User: Which surface does this nanobody cover on its target, a DUF465 domain-containing protein from Pseudomonadota?

Target: MFADKEELIRQELYELQMEHQALDAMIHRMAGEATVDQLQIRRLKKTKLRLKDRIEHLRSELIPDLDA

Starting nanobody: QVQLVESGGGLVQAGGSLRLSCAASESILSRYNLGWFRQAPGPEREFVATILRLTGVEYYRNSVKGRFTISRDNAKNTVYLQMNNMKPEDTAVYYCAARRPGFPDSAGEYEYWGQGTQVTVSS

Folding the sequences together gives this model.
Amino acid sequence: MFADKEELIRQELYELQMEHQALDAMIHRMAGEATVDQLQIRRLKKTKLRLKDRIEHLRSELIPDLDA
Amino acid sequence: QVQLVESGGGLVQAGGSLRLSCAASESILSRYNLGWFRQAPGPEREFVATILRLTGVEYYRNSVKGRFTISRDNAKNTVYLQMNNMKPEDTAVYYCAARRPGFPDSAGEYEYWGQGTQVTVSS
Repeated sequence: MFADKEELIRQELYELQMEHQALDAMIHRMAGEATVDQLQIRRLKKTKLRLKDRIEHLRSELIPDLDA
Repeated sequence: QVQLVESGGGLVQAGGSLRLSCAASESILSRYNLGWFRQAPGPEREFVATILRLTGVEYYRNSVKGRFTISRDNAKNTVYLQMNNMKPEDTAVYYCAARRPGFPDSAGEYEYWGQGTQVTVSS
């Protein structure tokens, strides 16, 4: 029996949210280190933004915005 | 029913290199973050490295940054740990482990573990 589309989207949202939280914690830890790798932090921040965009897109598929 | 299998351990001279492999089932790789832990004599398994499943972001214990590299080959259902410039303090049993997505460095959150592979670094 295949899972329906809504269940697959909710599973993906959960996983994306967890990776977003992990990235946020990693960035905070790296920013507090004695030797700060600014290029790596900038790359991770861009990755975190891409995750946030994908999270918002998947949320809109579950609860359509009537005012679009 | 084996889900995680480590290989590649052994004896290496200080400054040398080894590559560990973790073969995992497709069902594990499609839903779980894989990581490496190690256990020297003592009660606790110590986080070494992980690669986030969705973004591919790598995360390392500070003491191995720049020396170890984790990678993932989805076509081979395998995660690797390349260990360079090895030191005697890297001596341990290395474990591949899998967890649902989440903050990567707590051993208590990992659901599946391999059998372990011994790595010994001689001075």

Reply: Its CDR2 and CDR3 loops cover a helical face running from the target's Glu15 to Arg29, along with Leu44, Thr47 and Leu51. Numbering is sequential along each chain, without an antibody scheme. Every structure here is computed, and every effect comes from comparing predictions rather than measurements.

User: Is binding impaired by changing the binder's leucine 52 to glutamate?

Reply: Yes, it is predicted to be impaired. Leu52, in CDR2, rests against the target's Glu19 and Leu23, whereas the mutant has no reliable placement. A negative charge probably suits neither an acidic neighbour nor a hydrophobic one.

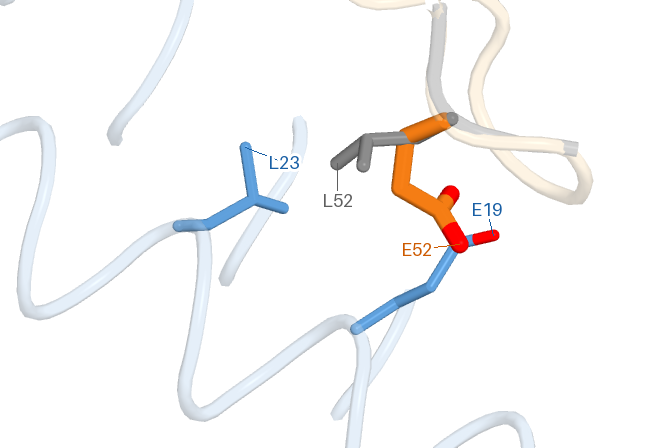
Leucine 52 to glutamate, overlaid on the earlier pose near Glu19 and Leu23, with the old side chain gray, the new one orange and target residues blue. Only one of the repeated predictions is pictured each time, with dashes for its possible hydrogen bonds; only those that persist from model to model count as bonds in the text.

User: Predict the direction in which leucine 54 to glycine shifts affinity.

Reply: Downward; predicted affinity drops steeply. This CDR2 leucine touches the target's Glu15, Leu16 and Glu19, and its backbone hydrogen-bonds to Glu19. Glycine gives no dependable pose, perhaps because it removes the packing and loosens the loop.

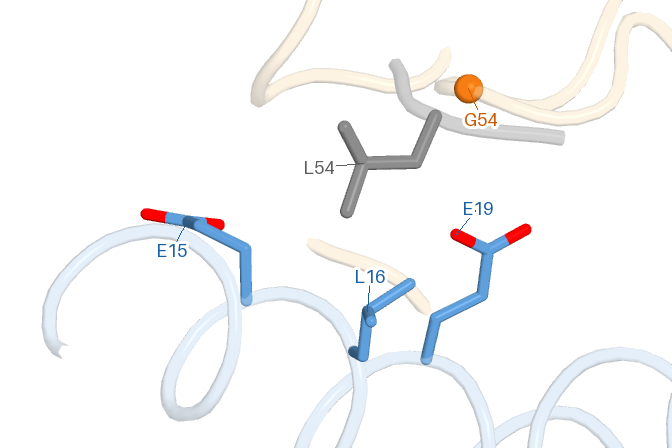
Leucine 54 to glycine, with the target's Glu15, Leu16 and Glu19.

User: How does arginine 31 to glutamine alter recognition of the target?

Reply: Predicted recognition is essentially unchanged. Neither side chain makes a lasting contact from this CDR1 position, so the starting design remains the running best.

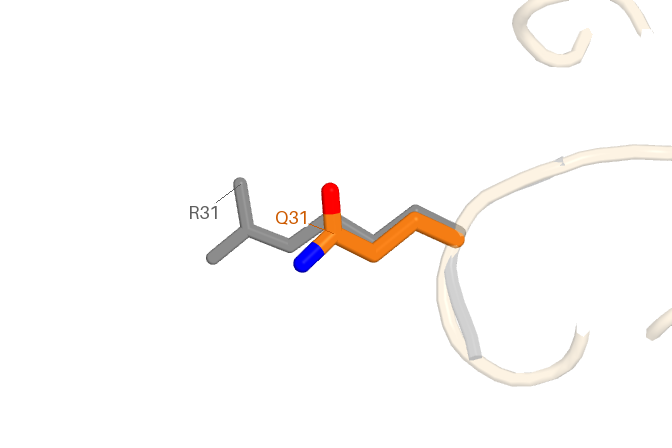
Arginine 31 to glutamine, the old binder overlaid on the new pose, with no target residue close enough to draw.

User: Would leucine 52 to arginine help or hurt the interaction?

Reply: Hurt, and badly, in the prediction. Leucine's packing against the target's Glu19 and Leu23 gives way to an uncertain pose. Arginine might have paired with Glu19, but both charges fare poorly here, suggesting a need for nonpolar contact.

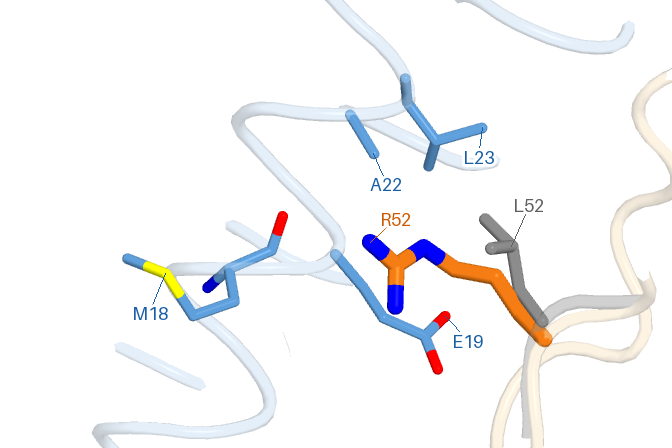
Leucine 52 to arginine, overlaid on the earlier pose near the target's Met18, Glu19, Ala22 and Leu23.

User: How does the tyrosine 59 to lysine mutant compare with the running best in affinity?

Reply: It is predicted to fall far short. Tyr59, in CDR2, lies against the target's Met26, and with lysine the complex cannot be modelled convincingly. An aromatic ring probably offers methionine a broad surface that a flexible, charged chain cannot.

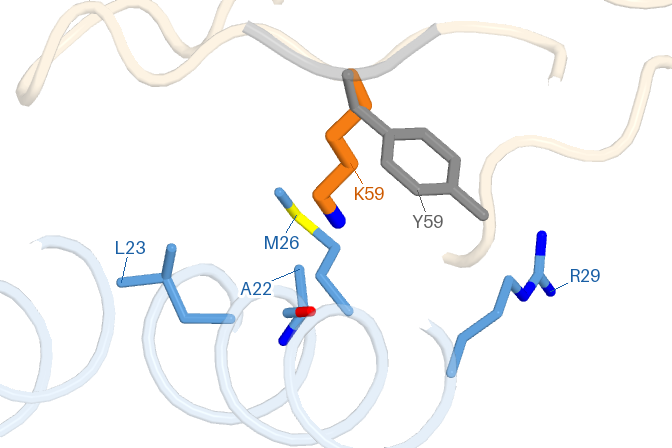
Tyrosine 59 to lysine, overlaid on the earlier pose near the target's Ala22, Leu23, Met26 and Arg29.

User: Does leucine 54 to isoleucine impair binding?

Reply: Not at all; predicted binding is enhanced, making this the running best. Ile54 keeps the packing against the target's Glu15, Leu16 and Glu19 and the backbone hydrogen bond, while the binder's Arg31 gains a salt bridge to Glu15. Branching nearer the backbone may steady the loop while preserving the bulk that glycine lacks.

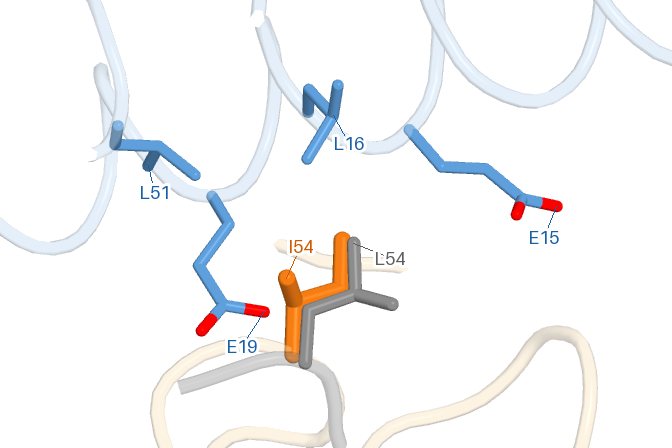
Leucine 54 to isoleucine, with the target's Glu15, Leu16, Glu19 and Leu51.

User: Which way does affinity move with glycine 102 to leucine plus aspartate 105 to glutamate?

Reply: Downward; it likely drops. In CDR3, position 102 trades a faint touch on the target's Ala22 for one on Tyr14, and position 105 loses its salt bridge to the target's Arg29. That loss is a plausible cause, but the two replacements cannot be separated.

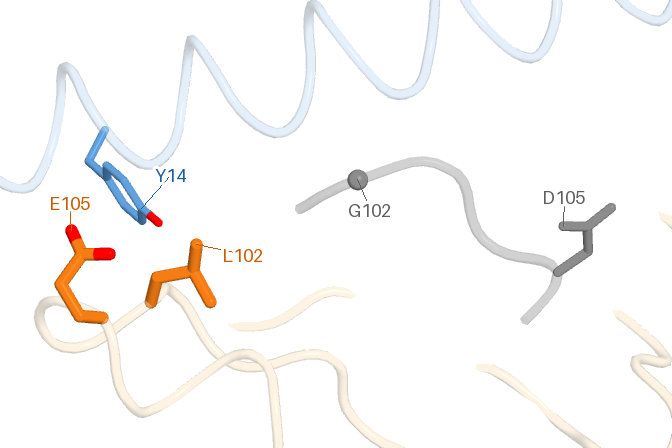
Glycine 102 to leucine and aspartate 105 to glutamate, the old binder overlaid on the new pose, with the target's Tyr14.

User: What does valine 57 to leucine do to recognition?

Reply: Predicted recognition worsens sharply. Val57, in CDR2, nestles against the target's Leu23 and Leu44, while the mutant finds no convincing arrangement. Both side chains are hydrophobic, so the longer leucine may simply not fit.

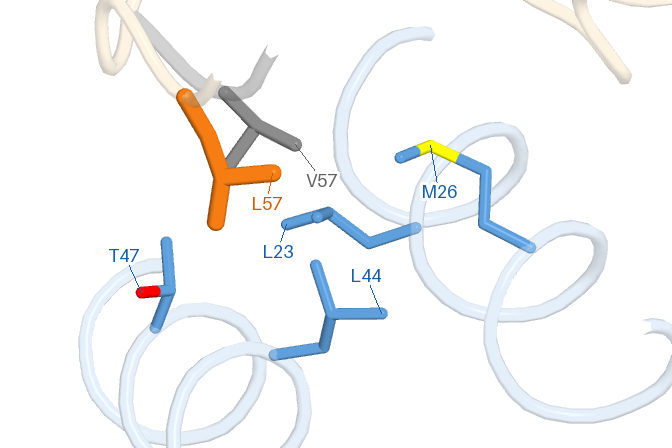
Valine 57 to leucine, with the target's Leu23, Met26, Leu44 and Thr47.

User: Would glutamate 58 to valine help or hurt?

Reply: Neither, really, as modelled. Glu58, in CDR2, has no persistent partner, and valine only grazes the target's Gln40. The position seems peripheral, and the replacement is not kept.

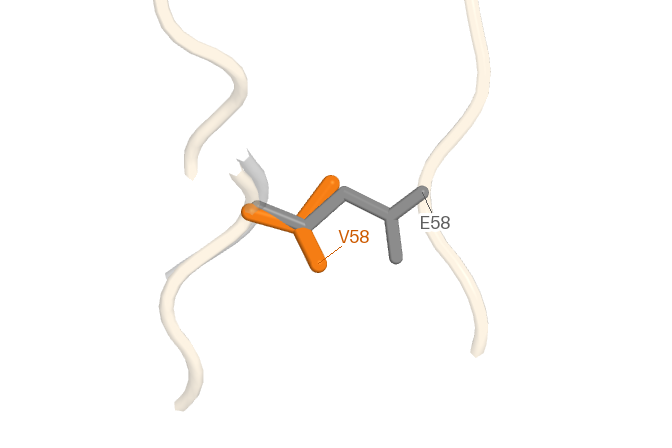
Glutamate 58 to valine, with no target residue close enough to draw.

User: How does a mutant with proline 101 to alanine and proline 104 to serine compare with the running best?

Reply: It is predicted to outperform it, and both replacements carry forward. Pro101 only brushes the target's Met18 and Glu19, whereas Ala101 settles against Met18; Ser104 gives up proline's contact with Met26. Elsewhere, the binder's Leu52 reaches Ala22, Arg53 gains a backbone hydrogen bond to Glu19 and Arg100 a salt bridge to Glu15, while Thr55 stops packing against Glu19 and Phe103 against Ala25. Removing two rigid prolines may let CDR3 reseat itself, though neither replacement can be credited alone.

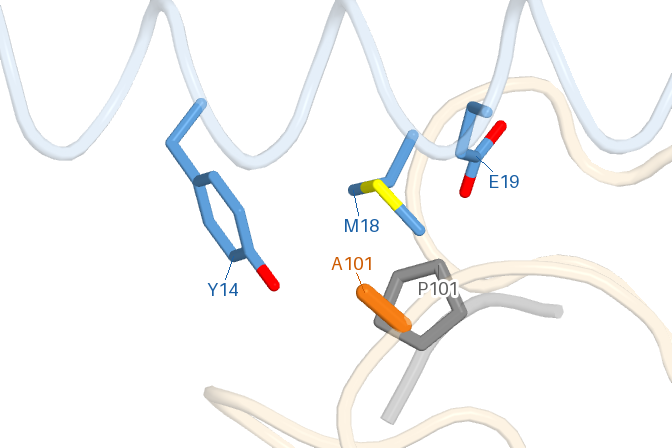
Proline 101 to alanine, with the target's Tyr14, Met18 and Glu19.

User: Is binding impaired by aspartate 105 to tyrosine?

Reply: Yes, according to the prediction. Tyrosine leans on the target's Arg29 but cannot reproduce aspartate's salt bridge, and the binder's Phe103 loses its own contact with Arg29. A short acidic side chain seems the better partner.

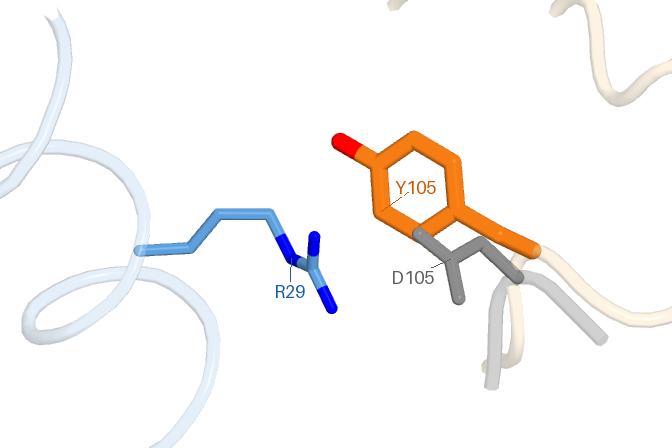
Aspartate 105 to tyrosine, with the target's Arg29.

User: Predict the shift in affinity from leucine 52 to aspartate together with phenylalanine 103 to asparagine.

Reply: Downward; a large drop is expected. In the running best, Leu52 covers the target's Glu19, Ala22, Leu23 and Met26, and Phe103 covers Ala22, Met26 and Arg29. The mutant has no trustworthy pose. Two polar side chains probably leave this hydrophobic patch poorly matched, though their separate shares are unknown.

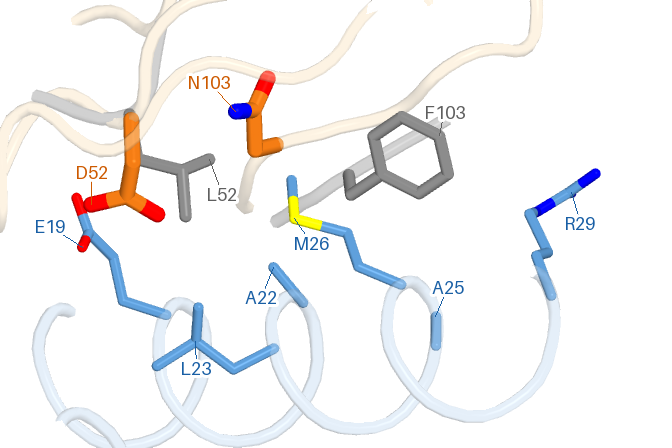
Leucine 52 to aspartate and phenylalanine 103 to asparagine, overlaid on the earlier pose near the target's Glu19, Ala22, Leu23, Ala25, Met26 and Arg29.

User: How does leucine 52 to tryptophan alter recognition?

Reply: Modelled recognition worsens greatly. Tryptophan touches the same target residues as leucine, but the binder's Val57 shifts from Leu23 to Met26, and Arg100 loses its salt bridge to Glu15. The large ring may disturb the fit, suggesting that size matters here as well as hydrophobicity.

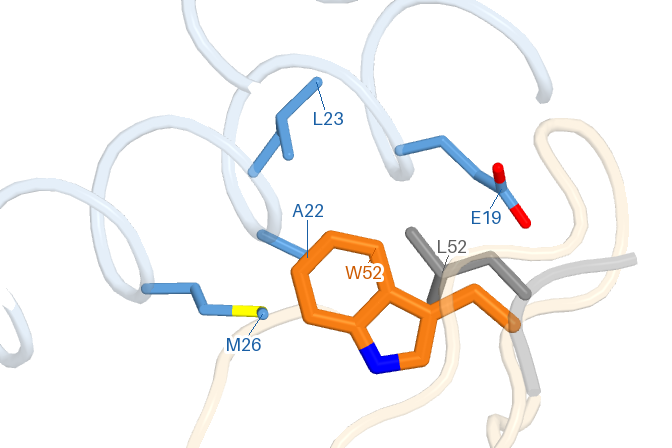
Leucine 52 to tryptophan, with the target's Glu19, Ala22, Leu23 and Met26.

User: Does glycine 102 to glutamine help or hurt?

Reply: It is predicted to help, and becomes the running best. Glycine skims the target's Met18 and Ala22, and glutamine only Ala22, so direct contact does not explain the gain. The effect may be indirect: the binder's Arg53 now packs against Glu15 and hydrogen-bonds to its backbone, giving up a backbone bond to Glu19, while Thr55 packs against Glu19 again.

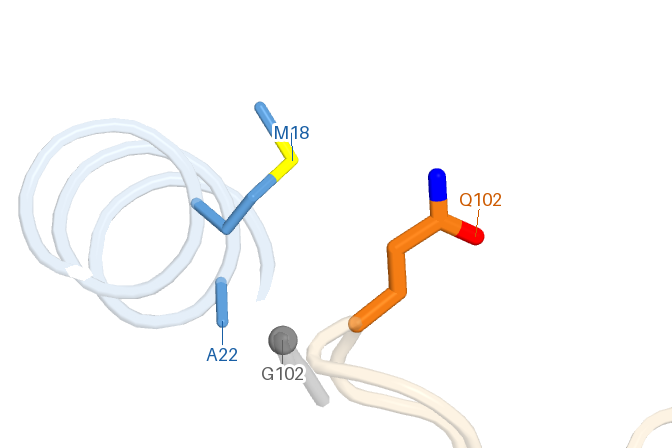
Glycine 102 to glutamine, with the target's Met18 and Ala22.

User: How does aspartate 105 to glutamate, combined with glutamate 111 to aspartate, compare with the running best?

Reply: Its predicted affinity falls short. Glu105 keeps the salt bridge to the target's Arg29 and adds packing there, while position 111, also in CDR3, stays clear of the target. The binder's Arg53 loses its hydrogen bond to the Glu15 backbone. Glutamate's extra length may shift the fit, but neither replacement is isolated.

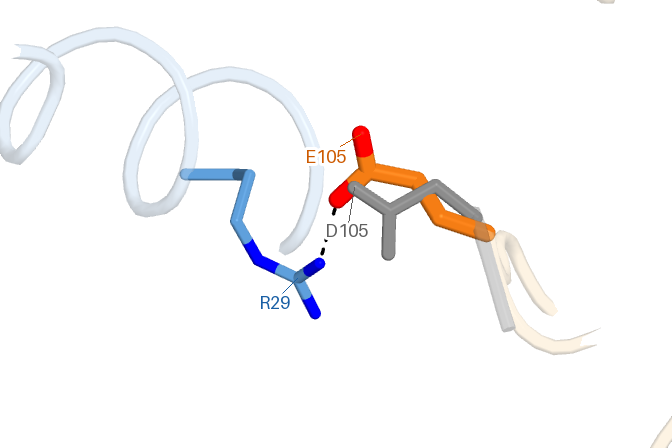
Aspartate 105 to glutamate, with the target's Arg29.

User: Is binding impaired by glutamate 58 to valine with glycine 108 to serine?

Reply: No, predicted binding is preserved. Either residue at 58 just brushes the target's Met26, and position 108, in CDR3, makes no regular contact before or after. Both appear marginal, and neither replacement is kept.

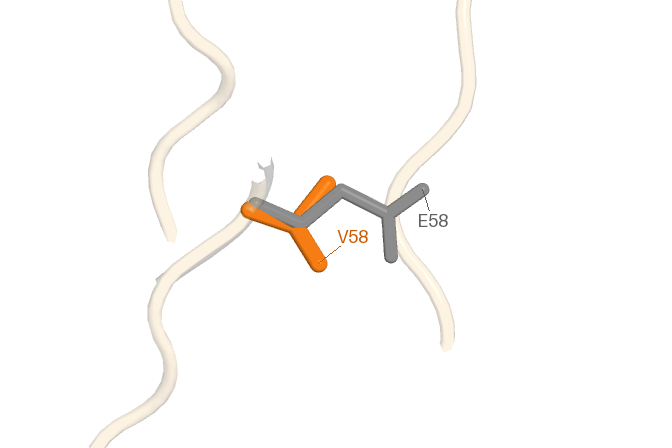
Glutamate 58 to valine, with no target residue close enough to draw.

User: Which design is best overall, and what does this target want from a binder?

Reply: The best combines leucine 54 to isoleucine, proline 101 to alanine, glycine 102 to glutamine and proline 104 to serine. Its interface is confidently modelled, and its predicted binding is far better than the starting design's.

Final nanobody: QVQLVESGGGLVQAGGSLRLSCAASESILSRYNLGWFRQAPGPEREFVATILRITGVEYYRNSVKGRFTISRDNAKNTVYLQMNNMKPEDTAVYYCAARRAQFSDSAGEYEYWGQGTQVTVSS

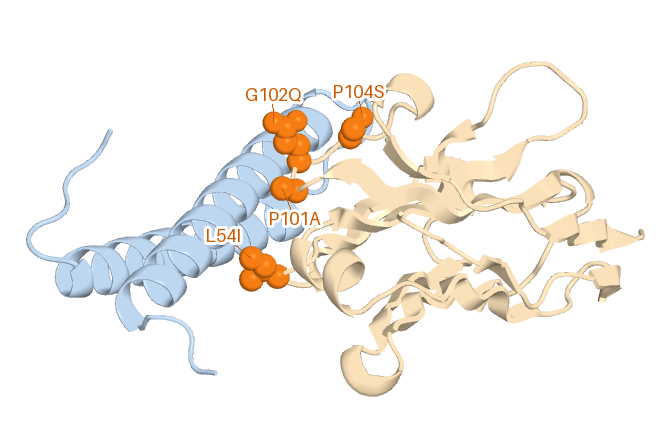
The whole final complex, with the target pale blue, the binder pale orange and side chains that differ from the start as orange spheres.

The predictions favor a closely fitted hydrophobic centre: the binder's Leu52, Val57, Tyr59 and Phe103 over the target's Ala22, Leu23, Met26 and Leu44, with Ile54 against Leu16 and Ala101 against Met18. Polar partners surround it. The binder's Arg53 and Arg100 pair with Glu15, Thr55 and the Ile54 backbone hydrogen-bond to Glu19, Asp105 pairs with Arg29, and Tyr59 and framework Lys65 engage Glu33. In CDR3, they favor glutamine at 102 and replacing the two prolines together.

They disfavor charge at binder positions 52 and 59, extra bulk at 52 and 57, glycine at 54 and tyrosine at 105, where aspartate remains the safest choice. Positions 58 and 108 appear tolerant, but the replacements tried there bring no predicted gain.